Minibinder variants against a Moraxella HicB antitoxin

The target is the toxin-antitoxin system HicB family antitoxin from Moraxella.

Target sequence: MMTYKGYVGEFELDNDDEMFYGKLIGINQLVTFEADNAHDLKQAFYDSVDDYLAFCDEQGIEPDKPFKGSFNVRIDSELHRRAYMASRDSSLNAFVGQAISEKLGRMSVSV

Starting binder sequence: SLVEKGANKLLVAIRKYAKKEGISKEILDKAKTQIKRQFYTKSEDEGLEILEKPFGKEVKRGPEALDKNPEKLKEAVKKIIKEAAQ

Predicted structure:
């Protein structure tokens, strides 16, 4: 993983396209970068962060910081309803956090 | 995500068109930036809508819409490049 100005980028090689595709992780917005060789990959990442920050400045928007605990998901509407009802005496946020904690616990052992 | 895959396919199409037509690096970079910026503040649903809009009444299948509609993809790419050149 690469880091720049507090942002983290990850990437994968797509053998079919012979391209590196990357994105910033831990933020709610989609910020992508791409390169056709490893030499240019880091600069593409730096440029994507700089453009995101410039865009936020131009729009008067505070840039999102990675891993703040807020993220957007889409789930089956019936699961959404059931989770809402099951958590109505507490909070959906707490319910989801516990569910994630339990799932991660079952995958545990990644050292 | 579907939006990520669709956006990448669109950007690849833009790059291939620019190379084939001899579009300057300056215009290509501007076109890529303009497209990427459309997604910076969008939800997944909004991002999919952006990707699917040129293809009409297709089922919500972002990347698949691009794959199944090569002529509409080419037209969308031409429009994006033309706007970047202005």
């Amino acid at each position: 993983m690469m880091t720049y100005k507090g942002y983290v980028g990850e990437f994968e090689l797509d053998n079919d396209d012979e391209m590196f595709y990357g994105k910033l992780i831990g933020i709610n917005q989609l910020v992508t970068f791409e390169a056709d060789n490893a030499h240019d990959l880091k600069q593409a990442f730096y440029d994507s962060v700089d453009d995101y920050l410039a865009f936020c400045d131009e729009q008067g928007i505070e840039p999102d910081k990675p891993f703040k605990g807020s993220f957007n998901v889409r789930i089956d509407s019936e699961l959404h309803r059931r989770a809402y009802m099951a958590s109505r005496d507490s909070s959906l946020n707490a319910f989801v956090g516990q569910a994630i904690s339990e799932k991660l616990g079952r995958m545990s052992v990644s050292v | 995500s579907l939006v990520e895959k669709g956006a990448n396919k669109l950007l690849v199409a833009i790059r291939k068109y620019a190379k084939k037509e001899g579009i300057s690096k300056e215009i290509l970079d501007k076109a890529k930036t303009q497209i990427k910026r459309q997604f910076y503040t969008k939800s997944e649903d909004e991002g999919l809508e952006i990707l699917e809009k040129p293809f009409g009444k297709e089922v919500k299948r972002g990347p698949e819409a691009l794959d199944k509609n090569p002529e509409k993809l080419k037209e969308a790419v031409k429009k994006i490049i033309k706007e970047a050149a202005q």

All structures and binding outcomes described here are computational predictions rather than measurements.

1. Phe39Met leaves predicted binding about unchanged, so the starting design remains the best design so far. Phe39, on the binder's second helix, rests against target Leu30, whereas methionine only grazes target Gln29 and Leu30. Close aromatic contact here therefore seems dispensable.

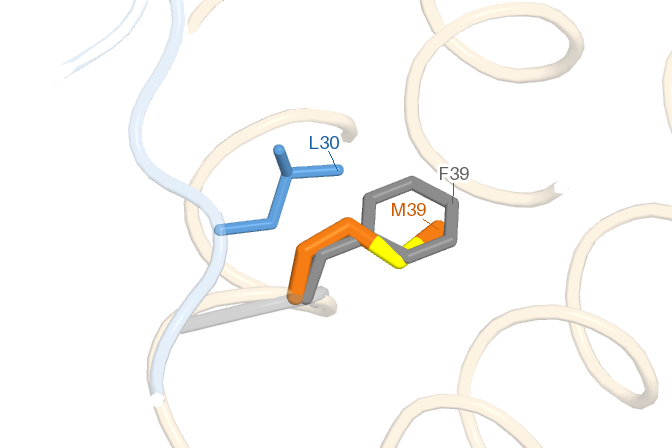
Phe39Met beside target Leu30, with the old side chain in gray, the new one in orange and the target residue in blue. These views use one predicted model apiece and draw its polar contacts as dashes; the description keeps to bonds found in a majority of the models.

2. Arg37Tyr is predicted to impair binding and is dropped. From the second helix, Arg37 forms salt bridges with target Asp51 and Glu58 and lies against target Phe55. The tyrosine cannot be placed reliably, but losing a positive charge near these carboxylates is a plausible cost.

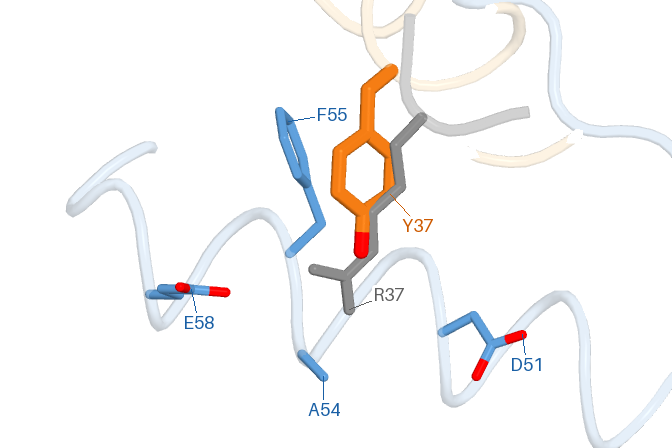
Arg37Tyr with target Asp51, Ala54, Phe55 and Glu58.

3. Glu4Val is expected to bind about as well as the starting design and is not adopted. Glu4, on the first helix, contacts target Leu30 and forms a salt bridge with target Lys23. Valine keeps only packing against Lys23, while binder Thr41 gains contact with target Phe55. The salt bridge may be worth little, or its loss may be offset.

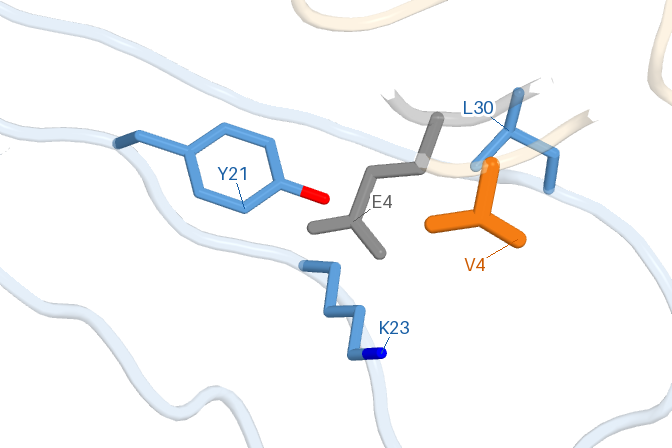
Glu4Val with target Tyr21, Lys23 and Leu30.

4. Val12Phe + Lys36Tyr + Thr41Trp is a far poorer predicted binder and is discarded. Beforehand, binder Val12 sits against target Tyr21, Lys36 pairs with target Glu34, and the loop residue Thr41 skims target Gln29, Phe55 and Ile61. None of the new aromatic residues has a dependable modelled position. Crowding or the lost charge could be responsible, but no single edit can be blamed.

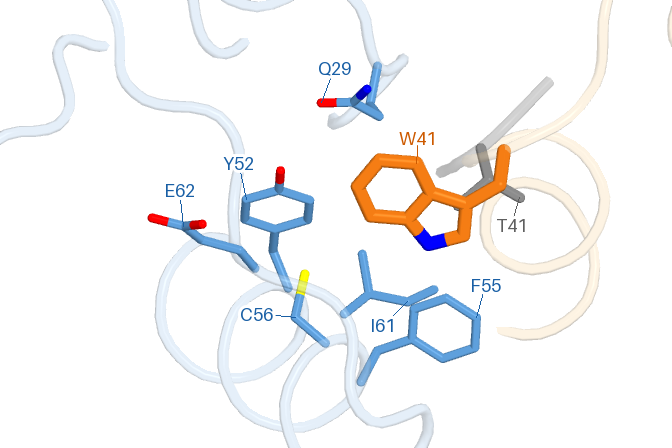
Thr41Trp with target Gln29, Tyr52, Phe55 and Ile61 among its neighbours.

5. Val12Ala is predicted to improve binding, and this variant becomes the best design so far. On the first helix, valine's contact with target Tyr21 dwindles to a light touch from alanine. Less contact does not itself explain a gain, though a small side chain may let the helix settle more comfortably.

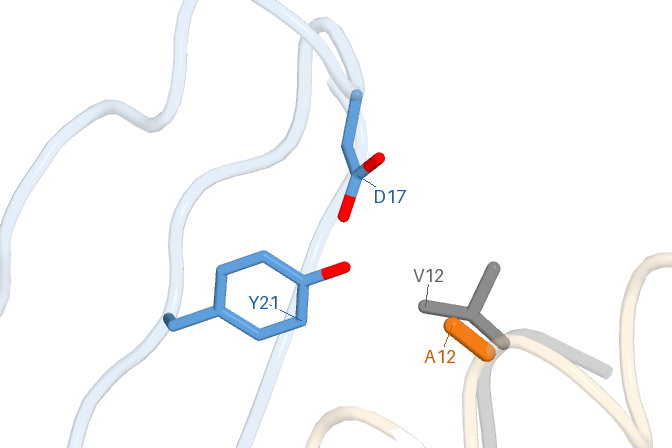
Val12Ala with target Asp17 and Tyr21.

6. With Phe39Ile, the design is expected to be a weaker binder, so phenylalanine stays. Both side chains lean on target Leu30, and binder Arg15 even gains a salt bridge to target Asp36. The contacts do not account for the loss. Perhaps β-branched isoleucine suits this helical position less well than phenylalanine or methionine.

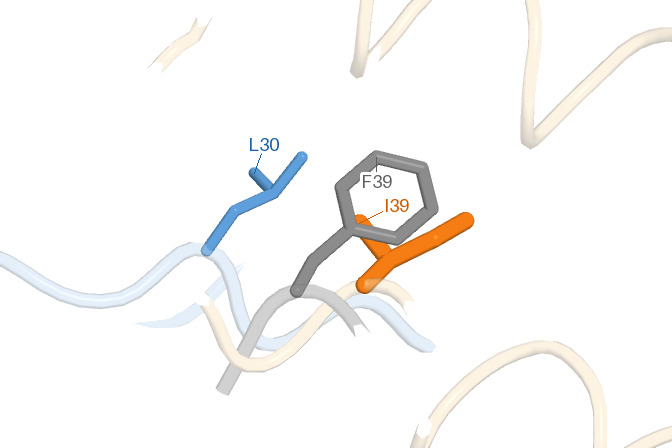
Phe39Ile beside target Leu30.

7. Tyr40Glu is predicted to impair binding severely and is rejected. On the second helix, Tyr40 nestles among target Val31, Tyr52 and Phe55 and hydrogen-bonds to target Asp51. The glutamate's placement is uncertain. It probably both forfeits the hydrophobic packing and brings a negative charge close to Asp51.

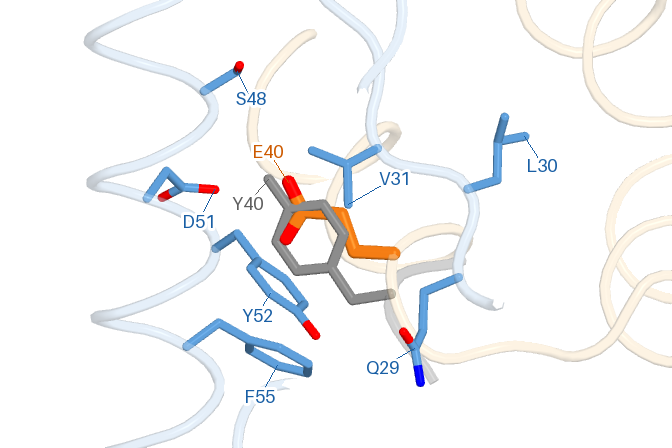
Tyr40Glu amid target residues including Val31, Asp51, Tyr52 and Phe55.

8. Val3Met + Ala7Leu + Lys32Val gives a better predicted binder, and all three edits join Ala12 in the best design so far. On the first helix, Met3 lies against target Leu30, which valine scarcely reached, and Leu7 brushes target Thr32 as well as Leu30. On the second, Val32 gives up lysine's salt bridge to target Glu34.
Binder Arg15 moves from target Met19 to pair with Glu34, binder Lys36 gains a hydrogen bond to the target Thr32 backbone, and binder Phe39 loosens from Leu30. This rearrangement may underlie the gain, but the credit belongs to the edits as a group.

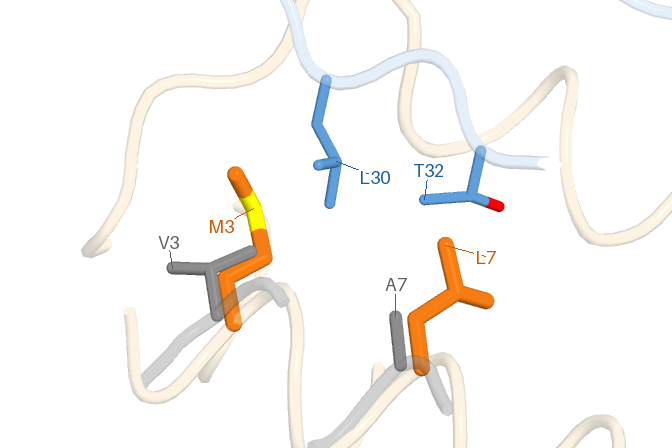
Val3Met and Ala7Leu with target Leu30 and Thr32.

9. Asn8Phe + Lys36Arg + Gln38Glu is a poorer predicted binder and is set aside. On the first helix, Phe8 keeps asparagine's contact with target Tyr21 and adds target Thr32, while binder Leu7 closes on target Leu30. Arg36 retains the salt bridge to target Glu34 but loses the backbone hydrogen bond. Binder position 38 has no lasting target contact either way. The lost bond may matter, although its effect is not isolated.

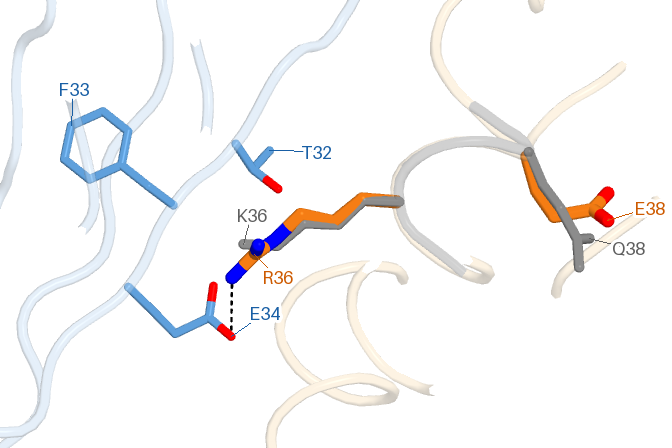
Lys36Arg and Gln38Glu with target Thr32, Phe33 and Glu34.

10. Leu7Val + Leu11Tyr + Arg37His is expected to be a weaker binder and is not kept. Val7 meets target Leu30 more closely, while Tyr11 largely loses leucine's packing against target Glu34. His37 still touches target Phe55, now joined by binder Thr41, but replaces arginine's salt bridges with a hydrogen bond to target Asp51. A cost from losing that charge would agree with Arg37Tyr, though the other edits may contribute.

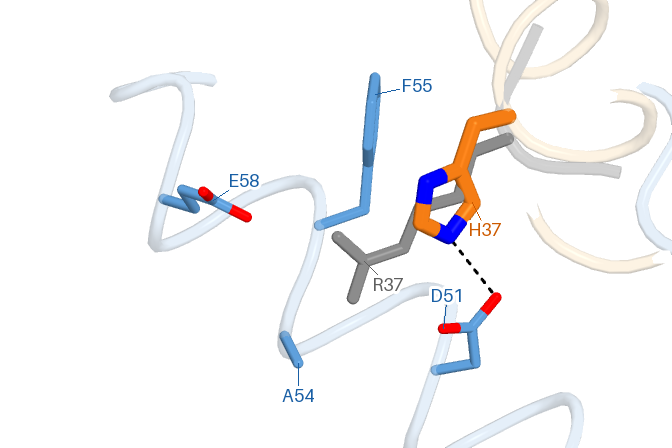
Arg37His with target Asp51, Ala54, Phe55 and Glu58.

11. Glu4Asp is predicted to impair binding, so glutamate remains. Aspartate still pairs with target Lys23 and contacts target Leu30, but no longer lies along the lysine. Elsewhere, binder Phe39 regains Leu30 and binder Lys36 loses its bond to the target Thr32 backbone. Since valine kept the Lys23 packing and was tolerated, that packing may matter more than the charge.

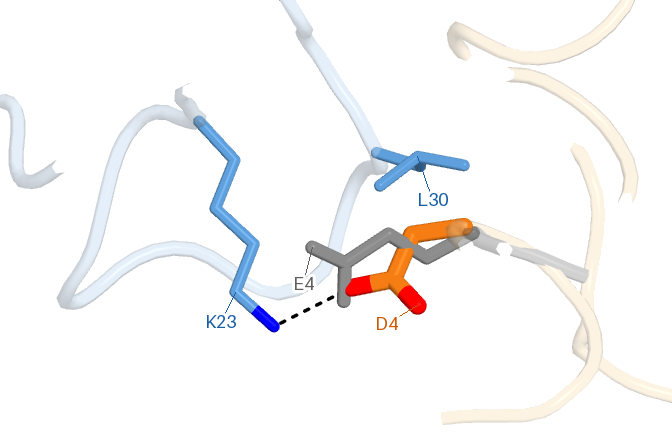
Glu4Asp with target Lys23 and Leu30.

12. Arg15Tyr makes no clear difference to predicted binding and is not carried forward. Tyrosine stays against target Glu34, trades arginine's salt bridge for a hydrogen bond, and reaches target Met19. Along the same helix, Asn8 gains a hydrogen bond involving backbone with target Tyr21, and Ala12 meets target Asp17. These contacts may compensate for the missing charge.

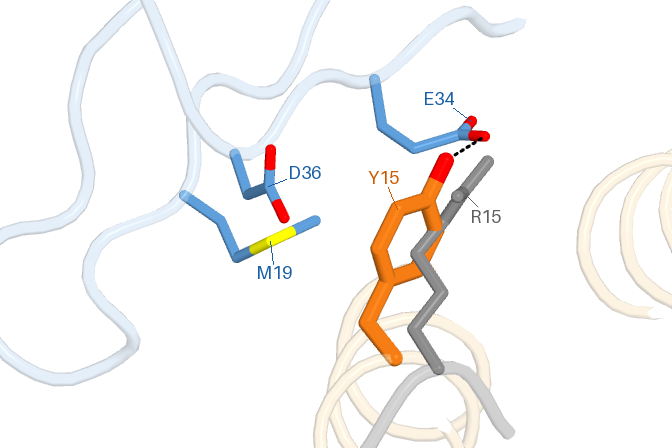
Arg15Tyr with target Met19, Glu34 and Asp36.

13. Tyr40Arg is a comparable predicted binder, and the best design so far keeps tyrosine. Arginine preserves the contacts with target Val31, Tyr52 and Phe55, adds Gln29, and forms a salt bridge with Asp51. Its backbone also hydrogen-bonds to that of target Leu30. Binder Thr41 gains contact with Phe55 as binder Met3 leaves Leu30. Like tyrosine, arginine offers a packing surface tipped with a hydrogen-bond donor, which may be why it fits.

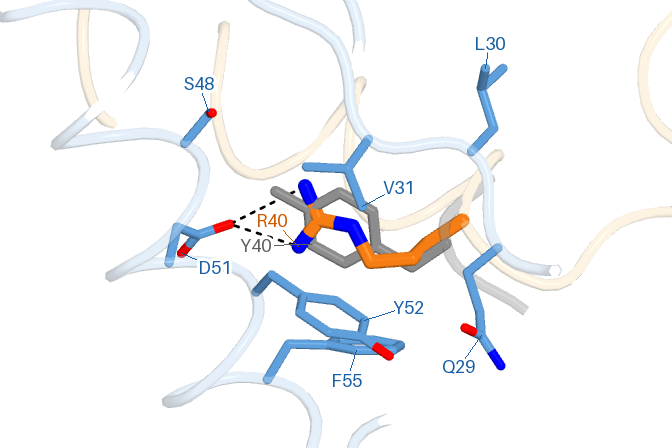
Tyr40Arg with target Gln29, Leu30, Val31, Asp51, Tyr52 and Phe55.

14. Arg15Ala + Phe39Glu + Tyr40Phe is expected to be a much weaker binder and is discarded. The model cannot settle where the new residues sit. Chemically, Ala15 cannot pair with target Glu34, Glu39 puts a charge where phenylalanine grazed target Leu30, and Phe40 lacks the hydroxyl that bonded to target Asp51. Any of these could contribute.

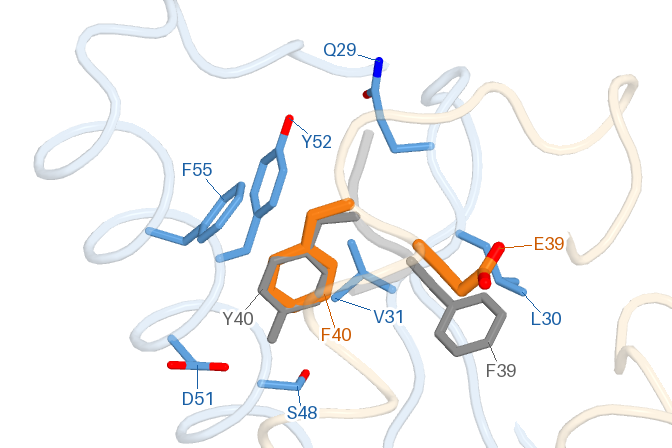
Tyr40Phe and Phe39Glu with target Leu30, Val31, Asp51, Tyr52 and Phe55.

15. Leu7Thr yields a poorer predicted binder, so leucine stays. Both residues make only glancing contact with target Leu30 and Thr32, which leaves the result unexplained by contacts. Threonine's polarity or lower helix propensity is a possible cause.

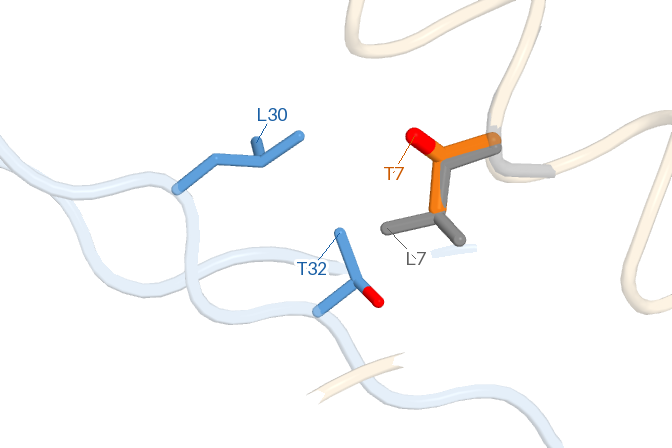
Leu7Thr with target Leu30 and Thr32.

16. Arg61Lys is expected to be a stronger binder and becomes the best design so far. This binder loop position has no persistent target contact with either side chain. On the first helix, binder Lys9 gains a salt bridge to target Asp17. The benefit is presumably indirect, and the contacts do not show how it arises.

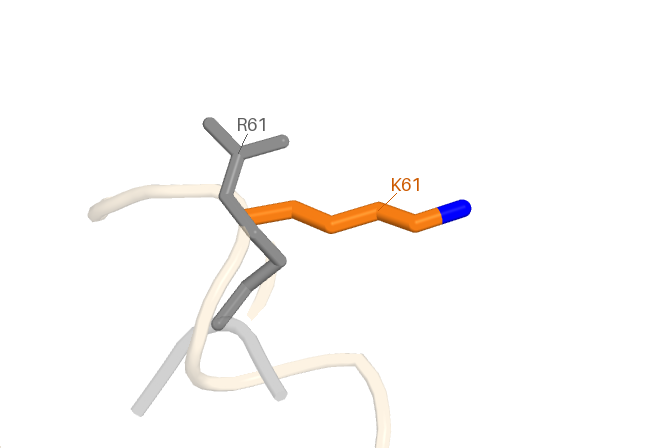
Arg61Lys, with no target residue close enough to be drawn.

17. Glu4Asp + Lys36Asn + Tyr40Met is predicted to impair binding greatly and is rejected. The original residues engage target Lys23 and Leu30, Thr32 and Glu34, and the patch around Asp51, respectively. None of the replacements can be positioned with confidence. Glu4Asp was unfavorable alone, Asn36 cannot form a salt bridge, and Met40 has no side-chain donor for Asp51, so several losses may add up.

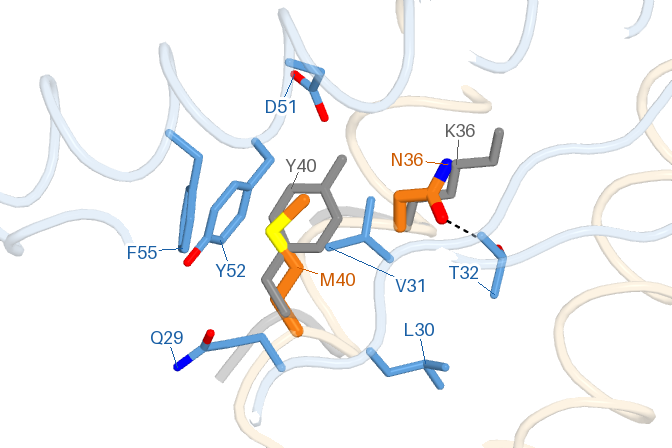
Tyr40Met and Lys36Asn with target Val31, Thr32, Asp51, Tyr52 and Phe55.

The best design overall carries Val3Met + Ala7Leu + Val12Ala + Lys32Val + Arg61Lys. It is a far better predicted binder than the starting design, and its interface is modelled with confidence.

Final binder sequence: SLMEKGLNKLLAAIRKYAKKEGISKEILDKAVTQIKRQFYTKSEDEGLEILEKPFGKEVKKGPEALDKNPEKLKEAVKKIIKEAAQ

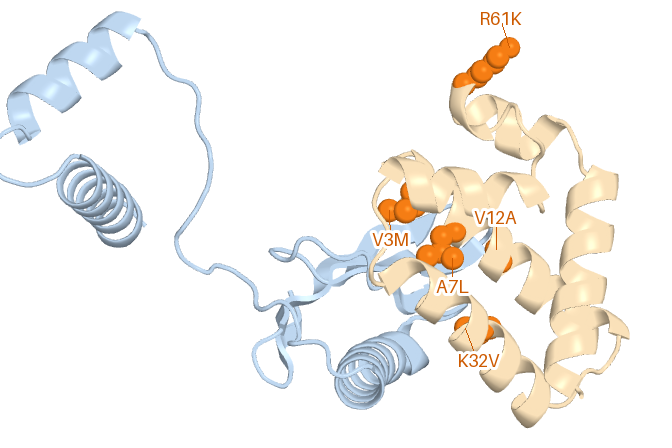
The final complex, with the target in pale blue, the binder in pale orange and side chains that differ from the start as orange spheres.

The predictions favor a binder whose second helix engages the target's acidic and aromatic residues together. Position 40 calls for a large side chain that covers target Val31, Tyr52 and Phe55 and bonds to Asp51, as tyrosine and arginine both do. Arginine is favored at 37, spanning target Asp51 and Glu58. Lysine at 36 links target Glu34 and the Thr32 backbone, although it was only ever replaced alongside other edits.

On the first helix, the predictions favor alanine at 12 beside target Tyr21, leucine over threonine at 7, and a residue at 4 that lies against target Lys23. Position 15 can engage target Glu34 through arginine or tyrosine. Binder Met3, Asn8, Lys9 and Leu11 complete this face against target Leu30, Tyr21, Asp17 and Glu34, respectively, though their separate contributions are untested. Away from the interface, lysine is preferred to arginine at binder position 61.

The predictions argue most strongly against glutamate at binder position 40, and also against tyrosine at 37, isoleucine at 39 and aspartate at 4. Changing several polar contacts at once, or adding bulky aromatics at 12, 36 and 41 together, is likewise best avoided.